Mutating a minibinder against a ThiN domain protein

The target is a thiamine-phosphate synthase ThiN domain-containing protein from Candidatus Marsarchaeota, possibly a single domain of it. The site is a mostly helical surface, faced by two helices of a 65-residue minibinder.

Target sequence: MRPPCEVMVKKFLPAVRALVAHALKEEGLEQEKIARMVGVTQAMVSYYLAKKKDGFITSLARFGLSEEEISSMVSELKGAAKASEVYATELLYSYWRTTASSGGACELHRAISGDLTNCDLCMRVMVNRETEKERRKVINAVKEAAQILEASPIFGELIPEVYSNIVYCIENPRSEEDVAAIPGRIIKLKGKAKALMNPEFGASKHLARLVLALRSKNAWVRAALNTRFEPLYLEALKQFVKQVVFLKSYESQDQMFSQLKQLTLEPPIAIVVDPGSKGYEPNIYIVGVEPVELANIAVSASTLWKHRVSGF

Starting binder: MRLRRAEELRFEGSLDDMAEEYIQYARDYLEEMRRRGGLESRPLRREHQRVNALFLRKVDEARRR

Folding the sequences together gives this model.
Amino acid sequence: MRPPCEVMVKKFLPAVRALVAHALKEEGLEQEKIARMVGVTQAMVSYYLAKKKDGFITSLARFGLSEEEISSMVSELKGAAKASEVYATELLYSYWRTTASSGGACELHRAISGDLTNCDLCMRVMVNRETEKERRKVINAVKEAAQILEASPIFGELIPEVYSNIVYCIENPRSEEDVAAIPGRIIKLKGKAKALMNPEFGASKHLARLVLALRSKNAWVRAALNTRFEPLYLEALKQFVKQVVFLKSYESQDQMFSQLKQLTLEPPIAIVVDPGSKGYEPNIYIVGVEPVELANIAVSASTLWKHRVSGF
Amino acid sequence: MRLRRAEELRFEGSLDDMAEEYIQYARDYLEEMRRRGGLESRPLRREHQRVNALFLRKVDEARRR
């Protein structure tokens, strides 16, 4: 078992050190000082400086970095090395994590570790600090939203045959892998809504695709929740959400998603009614900025709905 | 806290009167949650649950007349 950090140590780090050493030498620093700043022996600095920069630039290009990206990285690392060793090390590691999490190490990692078909390890473990913080916040919000639905004695009556889910994406999602949801969805168990699993990224295809489709014209949409279609529930929802859109009849899921890509919605929230198609029940989608608000709306409307249903 | 508590809600009169009182409370709750930027307070959420339970109980009582 050979982790991608072997690629970092054996390939990425030596090329970065060599280019920073060249940049420091061009500023007139002595080789002994350069060695301390880049964390190698003076003999190794002499070796780096005897080589042309082109070879090290070519080595870093194999990680998917452009010459402009390499020049900027080397410039920043040079400045950081002058400021403090800890700061320079932190910045270096940040560049490595960004490179690796973007797939930049995969070619070289396969070369040392055999067949890594469909490997996504660096995407899962090498996220930068800002992305990791955002993804954790997204997970926590989906969990809280699910707890709101579970606490309602009423909402379970509004779970469709395909079950419910609640999804939330990061600010700039690239795919369904950037959308968190409940694996196994939200089911009706003993009359109540139940989420049996903790939220995970990539755990929804349909509802995540719906959010991503709406974002084509509505970048403010980051969350969605679905319920079964119930006319009196829709009327209760209208007490809290003014914007209601009905999708036109469609024959395939692709036609449904094509409609979603063309919708223009006013922030911060909307209800999208899916009339269903052959073999698919109608659904209500509550869409908005974040999932906790959607769950609170869904529960408040379900409480009001129960009053009206009991009133008949 | 500005949001009314369960003890401050009456849910009296006709079923329509009760529904109007609940709608206003729920709108106020949703606005307070939006003002917080989507962050939840467990006490605020638990108060919402208590109000929902109170409303449904009062509706059942009113239907029995």

Nothing here is measured: all structures and outcomes are computed predictions. Each candidate carries one binder mutation and is compared with the baseline, the best design so far.

Problem: Binder E47, in helix 2, has no steady target contact. What follows from E to N at position 47?

Solution: Predicted binding is greatly reduced, and the binder cannot be placed with confidence. The contacts do not explain why.

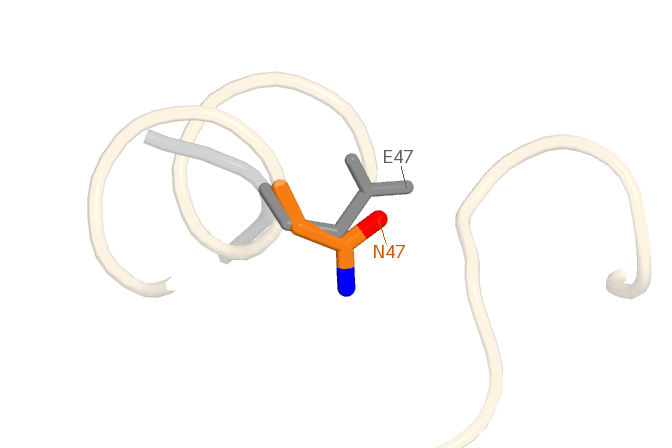
E to N at position 47 on the baseline's pose, old side chain gray and new orange, with no target residue (blue in other close-ups) near enough to draw. Dashes in these pictures mark polar contacts in a single prediction; some don't hold up in repeat predictions, and the text doesn't count them.

Problem: Binder R63, ending helix 2, hydrogen-bonds to the backbone of target H307 and S310 and rests against S310 and G311. How does R to A at position 63 fare?

Solution: Predicted affinity is lower. The binder sits differently, with A63 against target E161, perhaps because alanine cannot anchor the helix end.

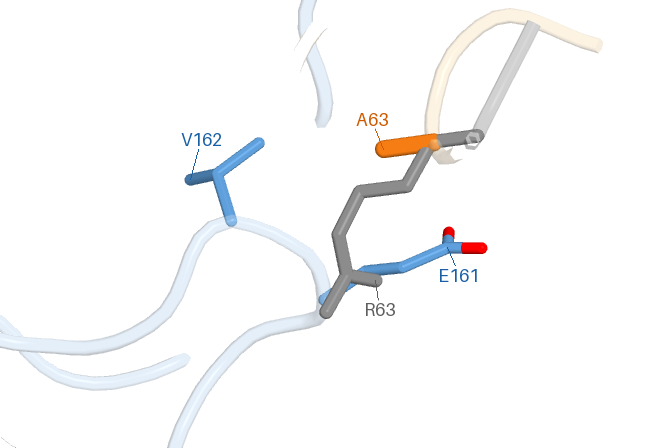
R to A at position 63, with the old binder laid onto the new pose near target E161 and V162.

Problem: The baseline keeps R63 and those contacts. What about R to N at position 63?

Solution: This candidate is far less likely to bind, by the model, and has no reliable placement. Asparagine can donate hydrogen bonds but probably lacks arginine's reach.

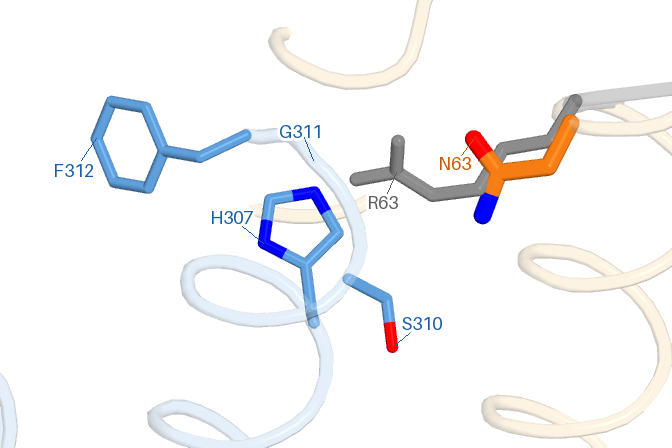
R to N at position 63 on the baseline's pose, with target H307, S310, G311 and F312.

Problem: Binder V59, in helix 2, lies against target H307. What does V to T at position 59 do?

Solution: It is predicted to improve binding, and this candidate becomes the baseline. Similar to valine in shape, T59 keeps the packing and adds a hydrogen bond to H307, the likely source of the gain. Binder M18 now meets H307 too.

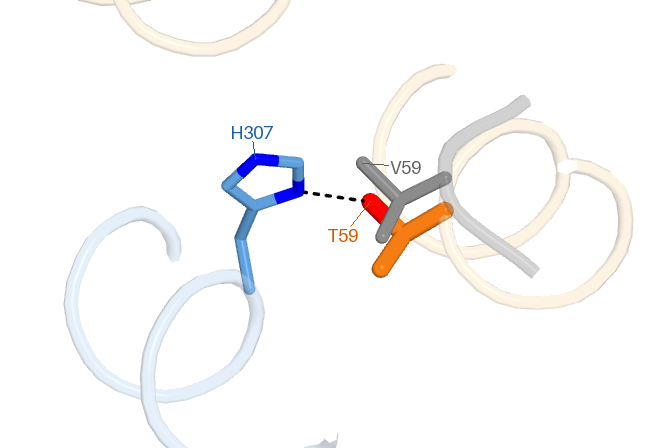
V to T at position 59, with target H307.

Problem: Binder L56, in helix 2, contacts target T303 and K306. What is the effect of L to Y at position 56?

Solution: The predicted effect is strongly negative. Y56 retains only K306, and binder M18 leaves target H307. The ring may fit this space less well than leucine.

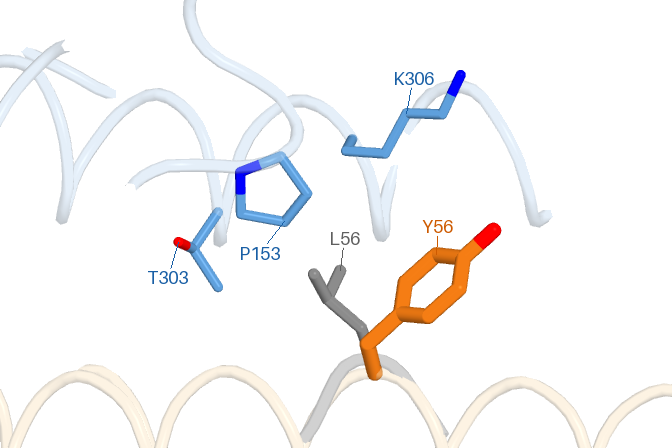
L to Y at position 56, with target P153, T303 and K306.

Problem: Binder R27, in helix 1, hydrogen-bonds to the backbone and side chain of target Q239 and leans on F240. How does R to T at position 27 compare?

Solution: Predicted affinity is much lower, and no dependable arrangement emerges. Threonine is probably too short to replace those bonds.

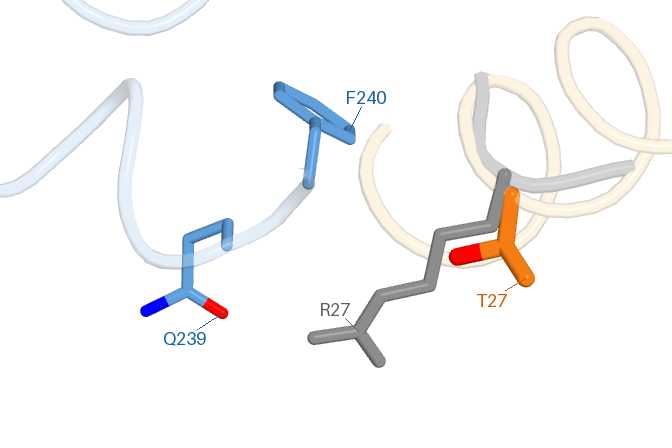
R to T at position 27 on the baseline's pose, with target Q239 and F240.

Problem: Binder A19, in helix 1, only grazes target L304 and H307. What happens with A to Y at position 19?

Solution: It is predicted to impair binding severely. Y19 contacts target L304, H307 and R308, and binder R63 gains packing against H307. However, H307 loses its hydrogen bond with the backbone of binder L15 and its contact with M18, suggesting that the bulk disturbs an existing fit.

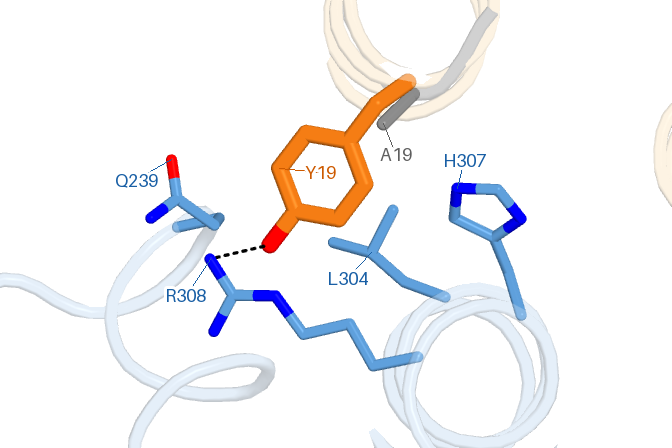
A to Y at position 19, with target Q239, L304, H307 and R308.

Problem: Binder L56 still rests on target T303 and K306. What comes of L to S at position 56?

Solution: Predicted binding is sharply reduced. S56 instead touches and hydrogen-bonds to target H307. Both serine and tyrosine lose T303, so leucine's nonpolar fit there seems important.

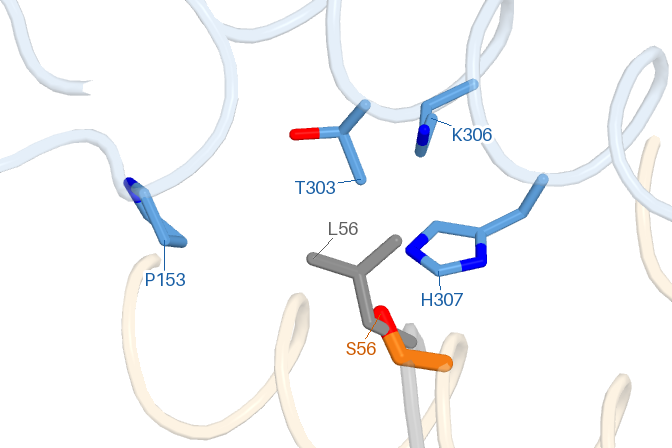
L to S at position 56, with target P153, T303, K306 and H307.

Problem: Binder I23, in helix 1, sits against target Q239 and L304. How does I to S at position 23 fare?

Solution: By the model, the candidate is much less likely to bind. The binder relocates, leaving S23 brushing target L189 and L196. Isoleucine's hydrophobic bulk probably helps seat the helix.

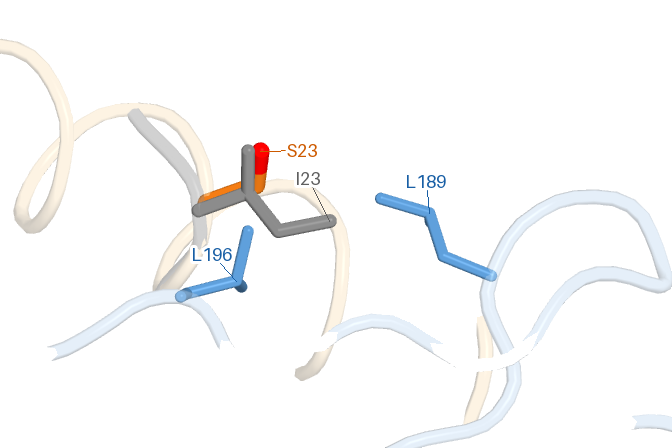
I to S at position 23, with the old binder laid onto the new pose near target L189 and L196.

Problem: Binder Y29, in helix 1, touches and hydrogen-bonds to target N296. What does Y to L at position 29 do?

Solution: The predicted effect is large and negative. L29 has no steady target contact. Binder M33 and H48 gain packing against target N296, and binder R42 forms a salt bridge with target E144. Meanwhile target H307 loses its M18 contact and T59 hydrogen bond, which may outweigh those gains.

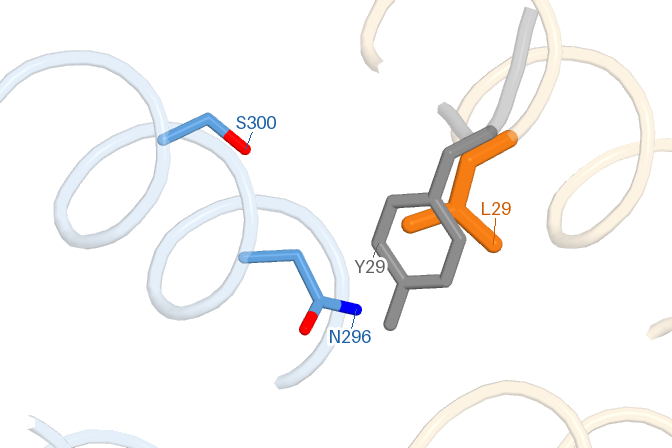
Y to L at position 29, with target N296 and S300.

Problem: Binder A26, in helix 1, lies against target F240. What follows from A to W at position 26?

Solution: Predicted affinity is far lower, and the binder's position becomes uncertain. Tryptophan probably cannot fit where the helix approaches so closely.

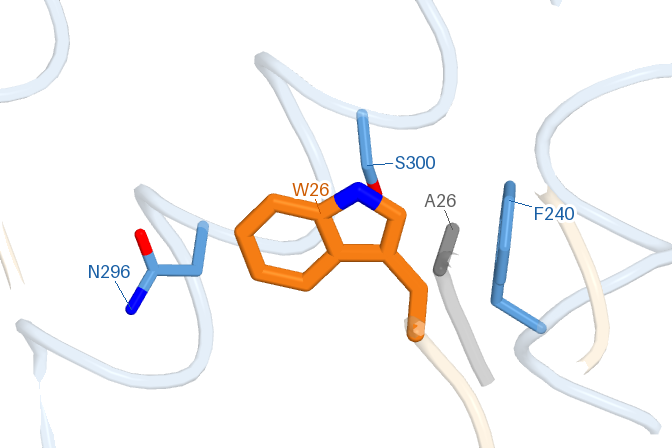
A to W at position 26, with target F240, N296 and S300.

Problem: Binder M33, in helix 1, lightly touches target V292 and N296. What about M to I at position 33?

Solution: Predicted binding is reduced. I33 only skims target E290, V292, E293 and N296. Binder E40 and H48 gain hydrogen bonds to target N296, as does binder R45 to target Q147. The bonds from binder Y29 to N296 and H48 to target S300 disappear, along with R63's contact with target G311. The rearranged network appears to be a poorer one.

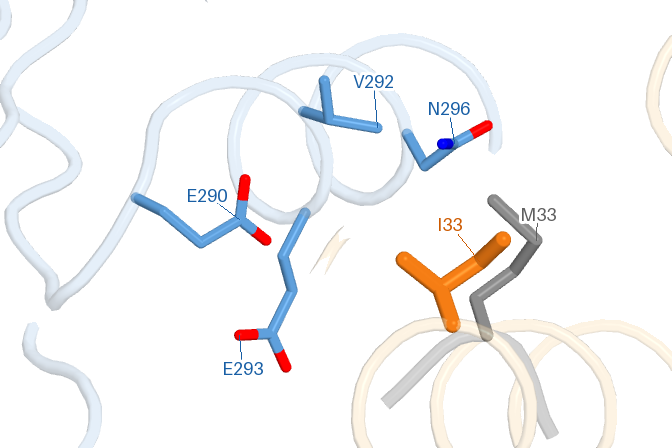
M to I at position 33, with target E290, V292, E293 and N296.

Problem: Binder Y29 still touches and hydrogen-bonds to target N296. What is the effect of Y to S at position 29?

Solution: Predicted affinity is higher, making this the new baseline. S29 has no steady target contact, but binder M33 settles against N296 and binder R42 pairs with target E144. Leucine brings these gains too, so the difference may be that the smaller serine preserves the contacts at target H307.

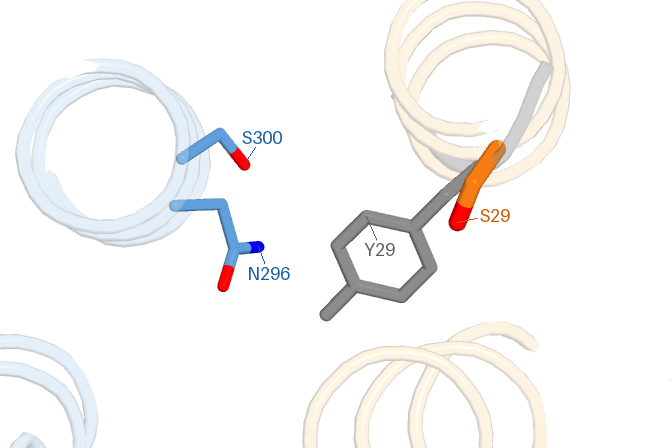
Y to S at position 29, with target N296 and S300.

Problem: Binder L30, in helix 1, nestles among target F240, N296 and I297. How does L to T at position 30 compare?

Solution: The mutation is predicted to impair binding greatly. T30 keeps I297 and hydrogen-bonds to N296 but loses F240, while binder R45 stops packing against target E144. A polar bond apparently cannot replace leucine's hydrophobic coverage.

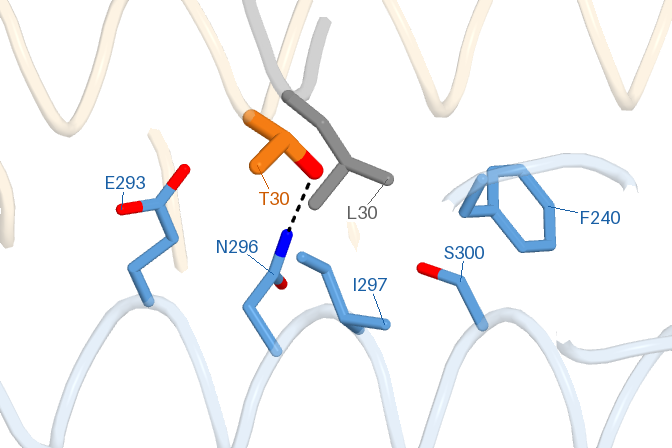
L to T at position 30, with target F240, E293, N296, I297 and S300.

Problem: Binder I23 still contacts target Q239 and L304. What happens with I to Q at position 23?

Solution: The predicted effect is negative, although Q23 keeps both contacts and hydrogen-bonds to target R308. As with serine, a polar side chain may suit L304 poorly.

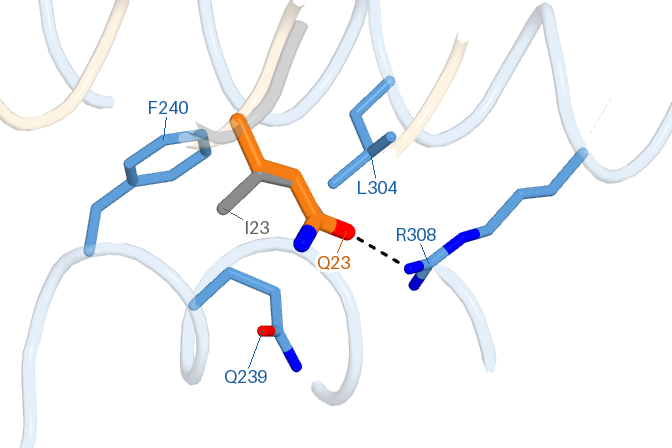
I to Q at position 23, with target Q239, F240, L304 and R308.

The best design combines V to T at position 59 with Y to S at position 29. Its predicted binding is much improved over the start, and its interface is modelled with confidence.

Final binder: MRLRRAEELRFEGSLDDMAEEYIQYARDSLEEMRRRGGLESRPLRREHQRVNALFLRKTDEARRR

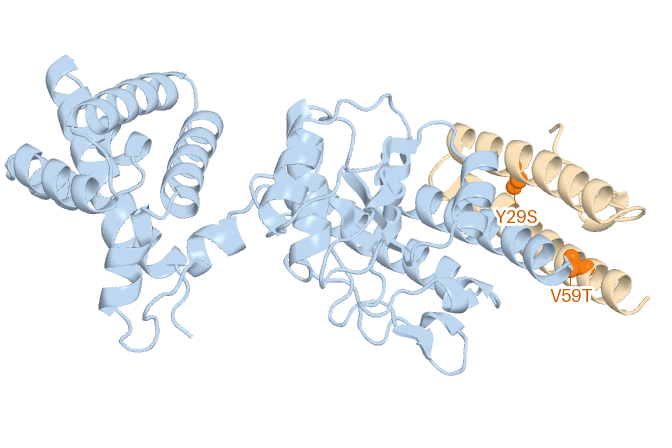
The final complex, target pale blue and binder pale orange, with the mutated S29 and T59 as orange spheres.

The predictions favor hydrophobic binder residues I23 and L30 against target L304, F240 and I297, small side chains at binder positions 19, 26 and 29, and a long R27 reaching target Q239. In helix 2 they favor L56 against target T303 and K306, T59 bonding to target H307, and R63 beside target S310, though the final model shows only packing there. Salt bridges from binder R34 to target E293, and from binder R42 and R45 to target E144, are present but untested by mutation. The predictions argue against crowding helix 1 with large rings, trading hydrophobic packing for a hydrogen bond, disturbing the contacts around target H307, and assuming that a binder residue without contacts, such as E47, is free to change.